The surface this nanobody covered had two parts: one face of a helix near the target's N-terminus, and a neighboring patch around a short helix in its zinc finger region. The target was a DksA/TraR C4-type zinc finger from Actinomycetes, possibly one domain of a larger protein.

Target sequence: MNTHTQESPADVRHSIDMVLKDAEASRQRQLDDLPPPRDGDPTPASAHRQTVARILAEIRAARRRLADGTFGLCERCRKRIPAERLELRPWTSVCVRCAGV

Starting nanobody (VHH): EVQLVESGGGVVQPGGSLRLSCAASGFTFSRSPMYWYRQAAGIERELIASISPSGSTDYVKSVKGRFTISRDNSENTMYLQMNSLRAEDTGLYYCATFAFSRGDGLLGAHWGQGTLVTVSS

Folding the sequences together gives this model.
């Protein structure tokens, strides 16, 4: 009855994808609530829109890595990204060492 | 350490209602998806309902419209309201989570001990 430390890979993938889907929906709502771009001139609202759109793209890429089986691996060094870093930002694609350049 | 404690199980007549609770500790509940599973005798444990950190829900067909999953992130507690209970709902009900747990360093699924629901005429 007490099997707290082991799970099937399907359960893990489903759980991670649920967290990523939740983050994706949140960022999509932020984007939908921002005024559409009107001009080519940069504004504070346009810069904020670009930031939200970039994060949304990162979340979508993380979902693709999950489907491909490469979620949690650093894109630069191929080592596992620490769980603490994934807790804070599940769409992270590089470990702390590689992020620091 | 991650702990999940279910309560609220019991014996109920067909058509009756029960409300299950899952008290959680040892991880960041508000960032974790939560699940209800059930296990009837001789059958593999089945997922019946899920709830995302922000409260988005999903259900299997056999319970949709009868069961409602909810969460209170301020109380670290998940609930399952079960209405229109049937004999086939009899089983052990487990809460579960996947946690990016900071405290114990574990990344994976965690389970409670289960609470028994018996629907008997």
């Amino acid at each position: 009855m007490n099997t707290h430390t082991q799970e099937s890979p399907a359960d893990v993938r489903h759980s991670i994808d649920m967290v990523l889907k939740d983050a994706e929906a949140s960022r999509q709502r932020q984007l939908d609530d921002l005024p559409p771009p009107r001009d080519g001139d940069p504004t504070p609202a346009s810069a904020h829109r670009q930031t939200v759109a970039r994060i949304l793209a990162e979340i979508r890429a993380a979902r693709r890595r999950l489907a491909d089986g490469t979620f949690g691996l650093c894109e630069r060094c191929r080592k596992r990204i620490p769980a603490e870093r994934l807790e804070l930002r599940p769409w992270t694609s590089v470990c702390v060492r590689c992020a620091g350049v | 350490e991650v702990q999940l404690v279910e309560s609220g199980g019991g014996v109920v007549q067909p058509g009756g209602s029960l409300r299950l609770s899952c008290a959680a500790s040892g991880f960041t509940f508000s960032r974790s998806p939560m699940y209800w599973y059930r296990q009837a005798a001789g059958i593999e444990r089945e997922l019946i309902a899920s709830i995302s950190p922000s409260g988005s829900t999903d259900y299997v067909k056999s319970v949709k419209g009868r069961f409602t999953i909810s969460r209170d992130n301020s109380e670290n507690t998940m609930y399952l309201q079960m209405n229109s209970l049937r004999a086939e709902d009899t089983g052990l009900y487990y809460c579960a989570t996947f946690a990016f747990s900071r405290g114990d360093g574990l990344l994976g699924a965690h389970w409670g001990q289960g609470t028994l629901v018996t629907v008997s005429s």

Every structure here, and every gain, loss or lack of change, was estimated by computation rather than measured. Residues are numbered sequentially along each chain, without an antibody numbering scheme.

In the starting model, the binder's Pro33 and Tyr35 (CDR1) and Phe98 (CDR3) lay along the N-terminal helix, while Ser52 and Ser54 (CDR2) hydrogen-bonded to target Asp22. Further along CDR3, Phe100 and Leu107 reached the zinc finger patch, and Ala109 met target Glu7. Each mutant was built on and compared with the best nanobody so far, called the parent.

## Mutant 1: Phe98Ile

Phe98Ile, in CDR3, had a strongly negative predicted effect. The phenylalanine ring had rested against Val12, Ser15 and Ile16 on the target helix, and with isoleucine the nanobody could not be placed reliably. A shorter, branched side chain probably could not span the same stretch, despite being hydrophobic too.

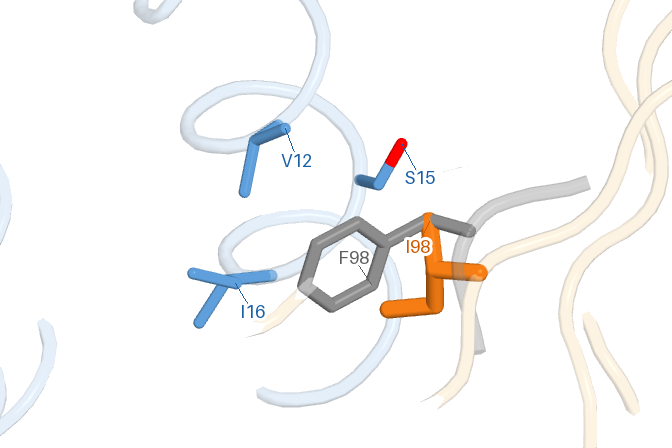
Phe98Ile beside target Val12, Ser15 and Ile16, with the old side chain in gray, the new one in orange and target residues in blue. The close-ups each come from a single predicted structure, whose polar contacts are dashed; the discussion ignores those that don't recur across predictions.

## Mutant 2: Pro33Leu and Pro53Glu

Pairing Pro33Leu in CDR1 with Pro53Glu in CDR2 weakened the modelled interaction and left the binding orientation uncertain. Pro33 had nestled against target Ser15, Met18 and Val19, while Pro53 only grazed target Asp22. Leucine may have crowded the helix, or glutamate may have repelled the aspartate, but their effects could not be separated.

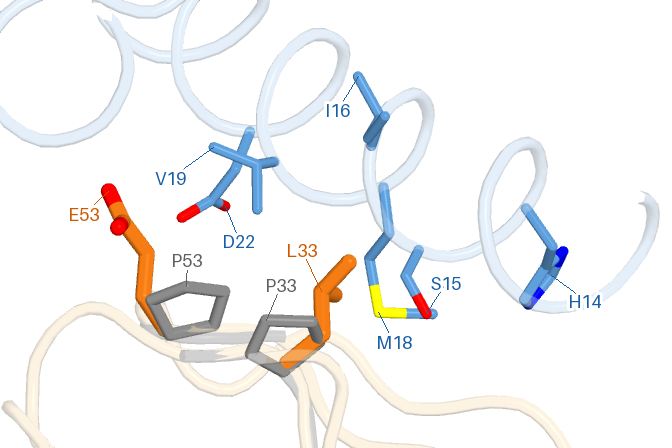
Pro33Leu and Pro53Glu laid onto the parent's pose, with target His14, Ser15, Ile16, Met18, Val19 and Asp22.

## Mutant 3: Leu107Lys

The predicted effect of Leu107Lys in CDR3 was neutral, and the parent was retained. Leucine had leaned on target Ala83, whereas lysine just brushed target Glu7. Binder Tyr35 moved its hydrogen bond from target Ser15 to His14, and binder Phe98 lost target Ile16, a reshuffle with no evident net benefit.

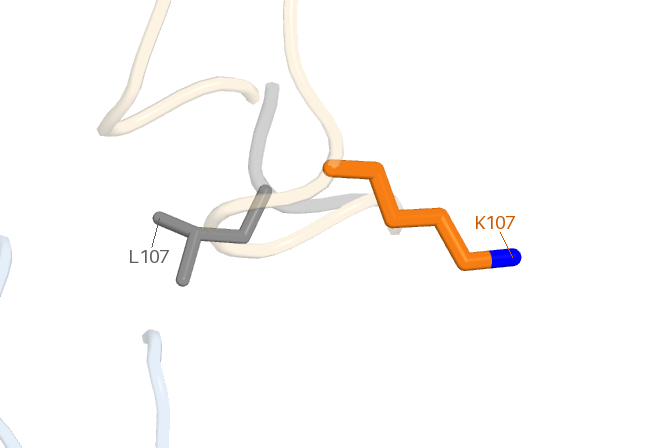
Leu107Lys, with the parent laid onto the mutant's pose and no target residue near enough to draw.

## Mutant 4: Arg102Lys

Arg102Lys, also in CDR3, left the modelled interaction essentially unchanged and was not kept. Neither side chain held a consistent contact with the target, and the positive charge was preserved. Elsewhere, binder Phe98 traded target Ile16 for Asp11, while binder Leu107 took over the Ile16 contact.

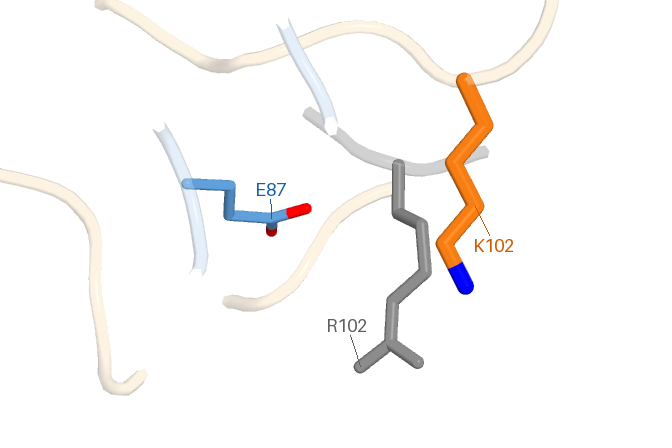
Arg102Lys shown with target Glu87.

## Mutant 5: Ser50Trp

With Ser50Trp in CDR2, the modelled interaction became much weaker. Serine had made only glancing contact with target Met18, and the mutant had no dependable bound arrangement. Aromatic rings often pack well against methionine, but there was probably too little room for one here.

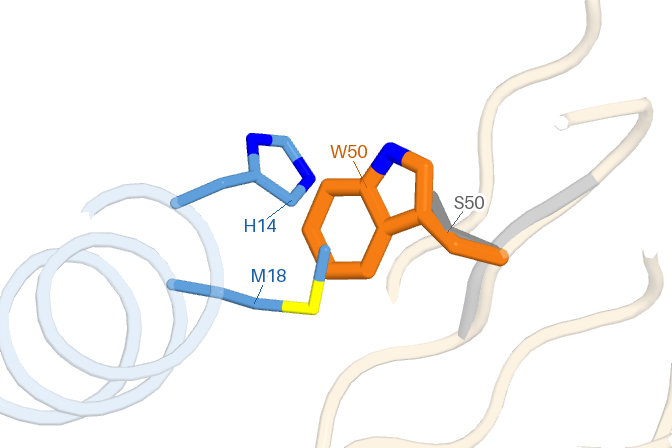
Ser50Trp laid onto the parent's pose, next to target His14 and Met18.

## Mutant 6: Ala99Val and Gly108Arg

Together, the CDR3 mutations Ala99Val and Gly108Arg had a positive predicted effect, and this mutant became the parent. Valine lightly touched target Glu87, where alanine had made no lasting contact, and arginine skimmed target Glu7 much as glycine had. Binder Phe98 gained target Glu7 and Asp11 while losing Ile16, and binder Tyr35 switched its hydrogen bond from target Ser15 to His14.

A less flexible loop or a positive charge near acidic residues might have helped, but neither mutation was tested alone.

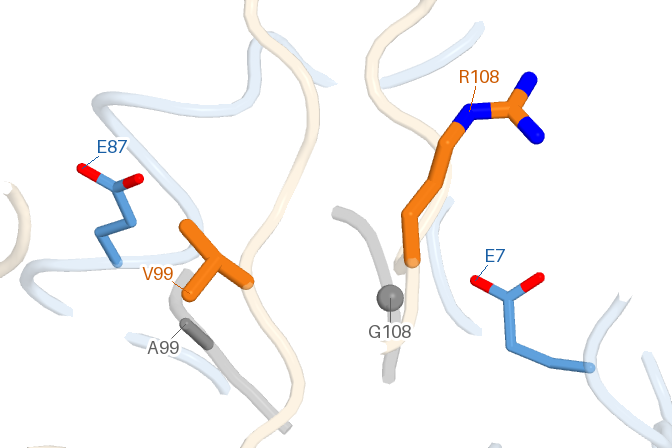
Ala99Val and Gly108Arg with target Glu7 and Glu87.

## Mutant 7: Phe100Ile

Phe100Ile in CDR3 sharply weakened the modelled interaction. In the new parent, the ring sat among target Phe71, Ala83, Leu86 and Glu87, and the isoleucine mutant gave no convincing complex. This largely hydrophobic patch seemed to suit a flat ring better than a side chain that branches close to the backbone.

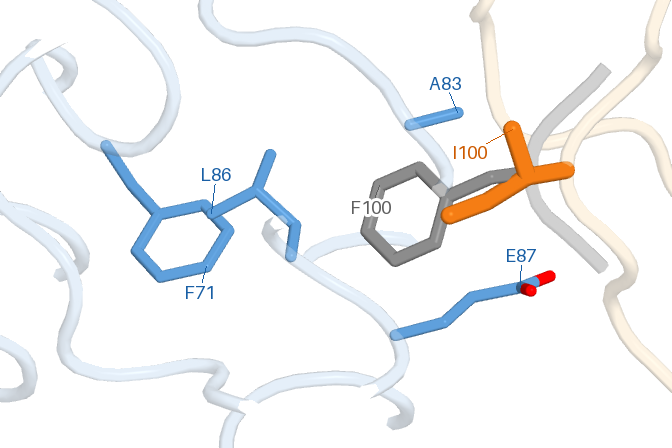
Phe100Ile among target Phe71, Ala83, Leu86 and Glu87.

## Mutant 8: Ser50Met

For Ser50Met, the predicted effect was strongly negative. The small CDR2 serine had sat at the fringe of target His14 and Met18, and methionine left the nanobody without a well-defined placement. Since a flexible chain fared poorly just as rigid tryptophan had, bulk was the likely problem.

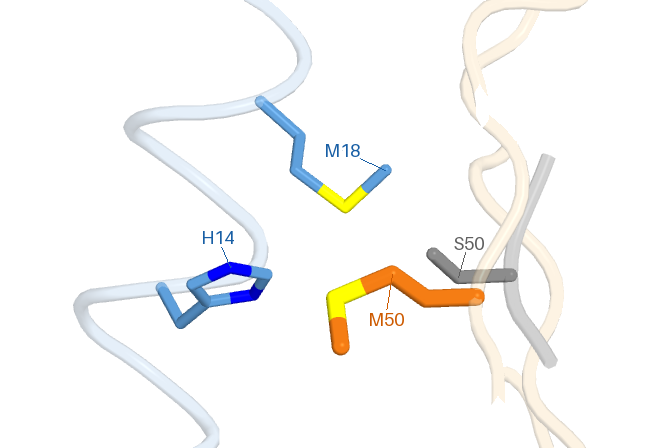
Ser50Met near target His14 and Met18.

## Mutant 9: Phe100Gly

Phe100Gly made the modelled interaction weaker. Glycine offered no side chain to target Phe71, Ala83, Leu86 and Glu87, and no reliable pose emerged. The penalty was smaller than for isoleucine, however, so lost hydrophobic surface alone could not explain this position. An ill-fitting side chain may have cost more than an absent one.

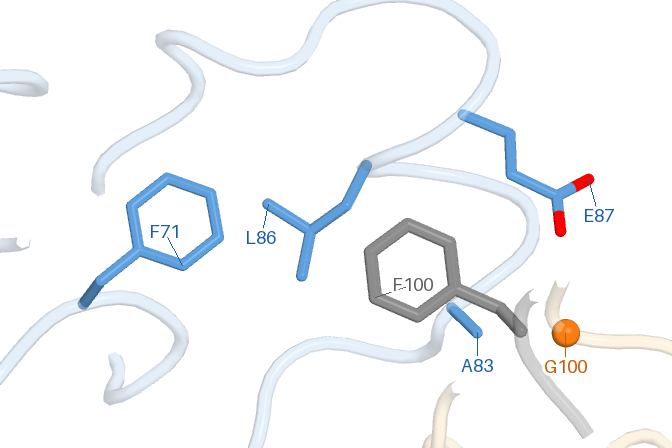
Phe100Gly with target Phe71, Ala83, Leu86 and Glu87.

## Mutant 10: Ser54Arg

Ser54Arg in CDR2 had a negative predicted effect. Serine had hydrogen-bonded to target Asp22 through both its backbone and its hydroxyl. Arginine kept the backbone bond, but its side chain lay against the aspartate without forming a salt bridge and came close to target Arg29. The missing hydroxyl and charge repulsion probably outweighed the new packing of binder Ser50 on target Met18 and binder Arg108 on target Glu7.

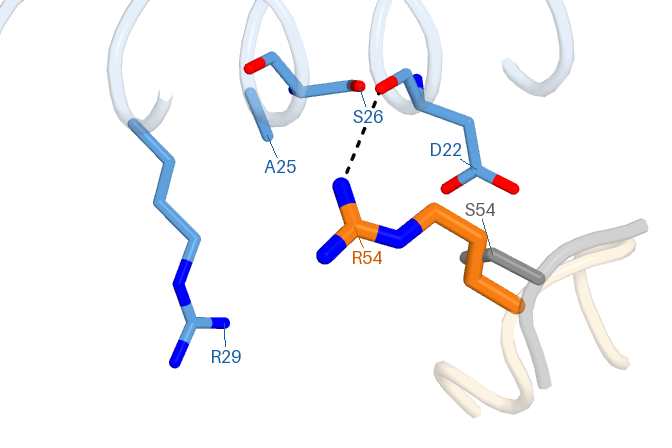
Ser54Arg alongside target Asp22, Ala25, Ser26 and Arg29.

## Mutant 11: Leu107Lys

Leu107Lys, now made alongside the inherited Val99 and Arg108, strengthened the modelled interaction and was carried forward. In this parent, leucine lay on target Val12 and Ile16 instead of Ala83. Lysine kept the Ile16 contact and added a hydrogen bond to target Ser15, a natural pairing for a hydrocarbon stem with a polar tip. The same mutation had been neutral in the starting design, so its value apparently depended on how the loop was positioned.

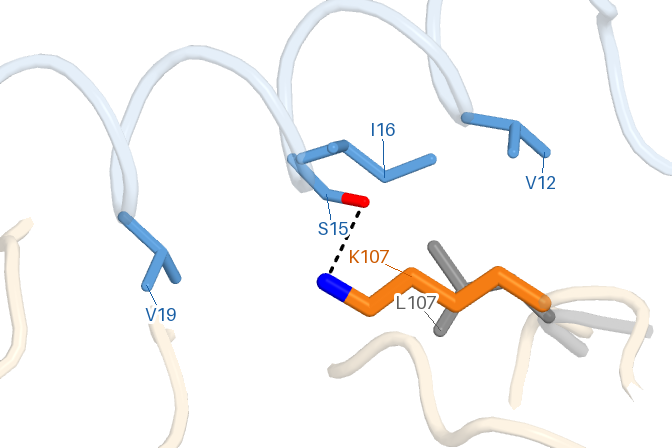
Leu107Lys beside target Val12, Ser15, Ile16 and Val19.

## Mutant 12: Arg102Asn

The predicted effect of Arg102Asn was positive, making this the next parent. By now the arginine formed a salt bridge with target Glu84. Asparagine gave that up to settle against target Ala83 and hydrogen-bond to its backbone. Binder Leu106 also shifted from target Arg80 to Ile16 and Phe71, and binder Lys107 picked up target Val12.

Exposed salt bridges often contribute little, and the short amide may have let CDR3 sit closer to the hydrophobic surface.

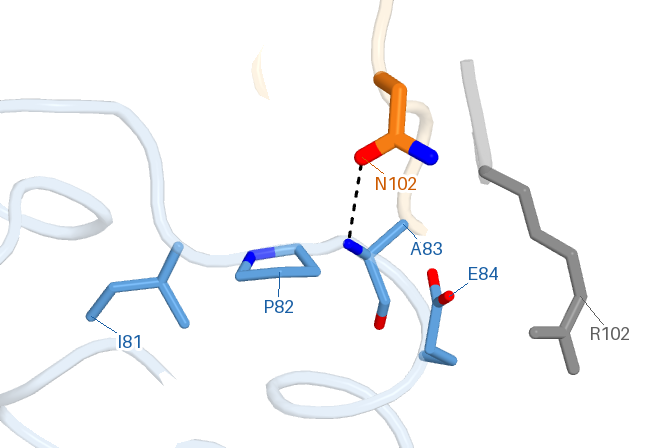
Arg102Asn with target Ile81, Pro82, Ala83 and Glu84, the parent laid onto the mutant's pose.

## Mutant 13: Tyr35Leu

Tyr35Leu in CDR1 weakened the modelled interaction. Tyrosine had pressed against target Ser15, while leucine scarcely reached target His14. Binder Ser50 gained contacts with target His14 and Met18, but binder Phe100 lost target Ile16 and binder Asn102 let go of target Ala83. Those distant losses suggested that the tyrosine helped set the angle of the whole nanobody.

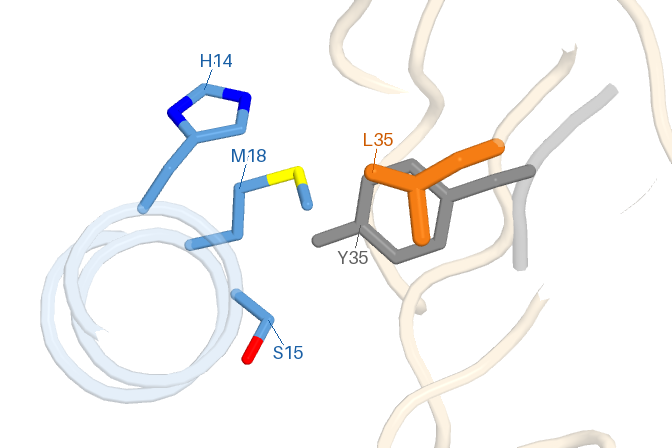
Tyr35Leu facing target His14, Ser15 and Met18.

## Mutant 14: Phe100His

Phe100His produced a large negative predicted effect. Phenylalanine now contacted target Ile16 as well as Phe71, Ala83, Leu86 and Glu87, with its backbone hydrogen-bonded to Glu87. The histidine mutant could not be positioned with confidence. Aromatic character was evidently not enough, perhaps because a smaller, polar ring is costly to bury among hydrophobic groups.

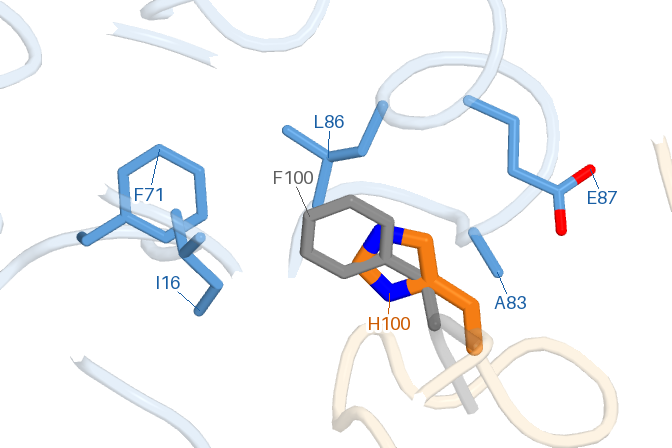
Phe100His among target Ile16, Phe71, Ala83, Leu86 and Glu87.

## Mutant 15: Ser52Tyr

After Ser52Tyr in CDR2, the modelled interaction was far weaker. Serine had fitted against target Met18 while hydrogen-bonding to target Asp22, and tyrosine yielded no trustworthy pose. Tyrosine carries its hydroxyl much farther from the backbone, so it probably overshot the aspartate and crowded the helix.

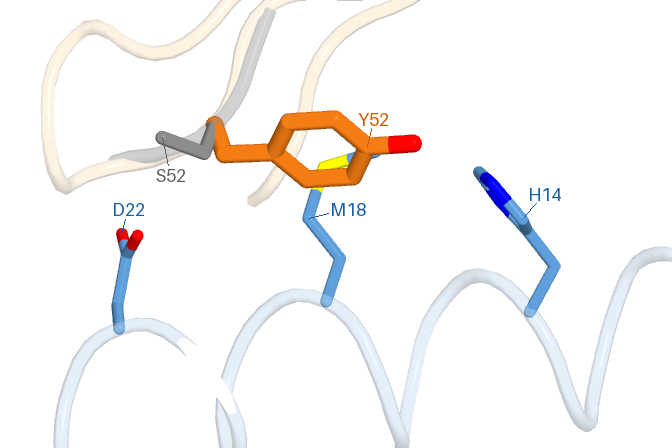
Ser52Tyr laid onto the parent's pose, with target His14, Met18 and Asp22.

## Mutant 16: Asp104Pro

Asp104Pro in CDR3 had a positive predicted effect and was kept. Both residues made only marginal contact with target Arg80, and nothing changed elsewhere, so the contacts did not explain the gain. One possibility was that proline, sitting between two glycines, steadied a flexible turn in a shape suited to the target.

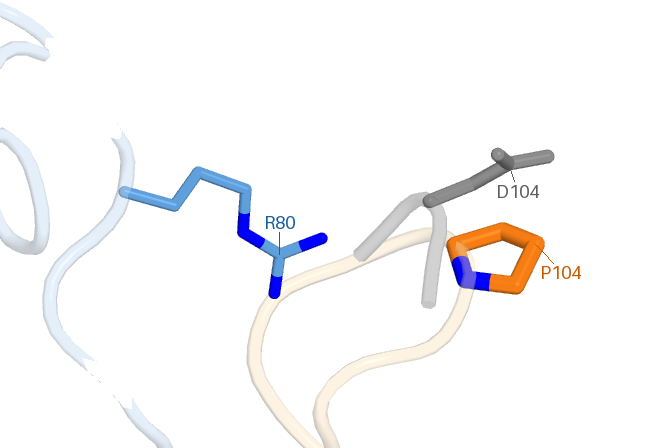
Asp104Pro next to target Arg80.

## Mutant 17: Pro33Asn

Pro33Asn in CDR1 greatly weakened the modelled interaction. Asparagine stayed against target Met18 and hydrogen-bonded to the backbone of target Ser15, but lost proline's packing on Ser15 and Val19. Binder Tyr35 also lost a hydrogen bond to target His14, and binder Leu106 came off target Phe71. The new polar bond seemed a poor exchange for a compact, nonpolar ring that may also have shaped the loop.

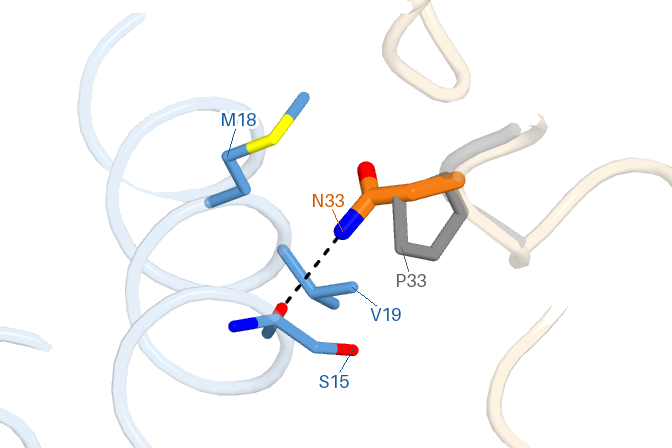
Pro33Asn against target Ser15, Met18 and Val19.

## Mutant 18: Phe100Ile

When Phe100Ile was repeated on the current parent, its predicted effect was again strongly negative. This time there was an interpretable pose, in which isoleucine retained target Ala83, Leu86 and Glu87, including the backbone hydrogen bond, but missed Ile16 and Phe71. Binder Ala109 also lost its backbone bond to target Glu7. The ring's reach across both parts of the site appeared to matter.

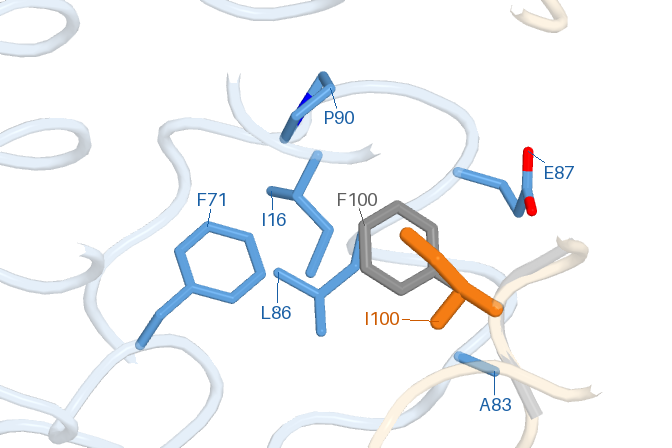
Phe100Ile with target Ile16, Phe71, Ala83, Leu86, Glu87 and Pro90.

## Mutant 19: Phe100Leu

With Phe100Leu, the modelled interaction got weaker. Leucine held on to target Leu86 and Glu87 but lost Ile16, Phe71, Ala83 and the backbone hydrogen bond. It cost less than isoleucine despite keeping less of the interface, a difference the contacts did not account for.

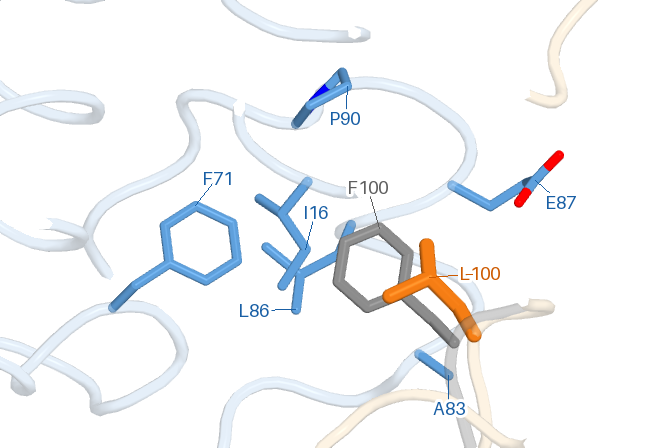
Phe100Leu with target Ile16, Phe71, Ala83, Leu86, Glu87 and Pro90.

## The final design and what the target favored

The best design was mutant 16, which carried Ala99Val, Arg102Asn, Asp104Pro, Leu107Lys and Gly108Arg, all in CDR3. Its modelled interaction was much stronger than that of the starting nanobody, and its interface was predicted with confidence.

Final nanobody: EVQLVESGGGVVQPGGSLRLSCAASGFTFSRSPMYWYRQAAGIERELIASISPSGSTDYVKSVKGRFTISRDNSENTMYLQMNSLRAEDTGLYYCATFVFSNGPGLKRAHWGQGTLVTVSS

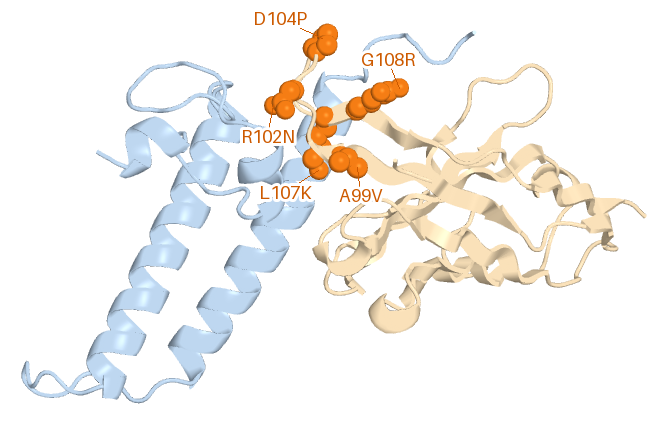
The final complex, with the target in pale blue, the binder in pale orange and side chains that differ from the start as orange spheres.

Along the target's N-terminal helix, the predictions favored a compact proline at binder position 33 against Ser15, Met18 and Val19, with aromatic side chains at binder positions 35 and 98. In CDR2 they favored small residues: serines at 52 and 54 to hydrogen-bond with target Asp22, and no added bulk at 50.

At the zinc finger patch, they preferred phenylalanine at binder position 100 to every replacement tried. Together with binder Leu106, it bridged target Ile16 and Phe71. The surrounding loop did best with a short amide at 102 for the backbone of target Ala83, a lysine at 107 reaching target Ser15, and valine at 99 and arginine at 108 as a pair. Proline suited position 104, within a turn where the backbones of binder Ser101, Gly103 and Gly105 hydrogen-bonded to target Arg80.

The changes to avoid, according to these predictions, were replacing the interface aromatics, enlarging the CDR2 serines, making binder position 33 polar and bringing a positive charge near target Arg29.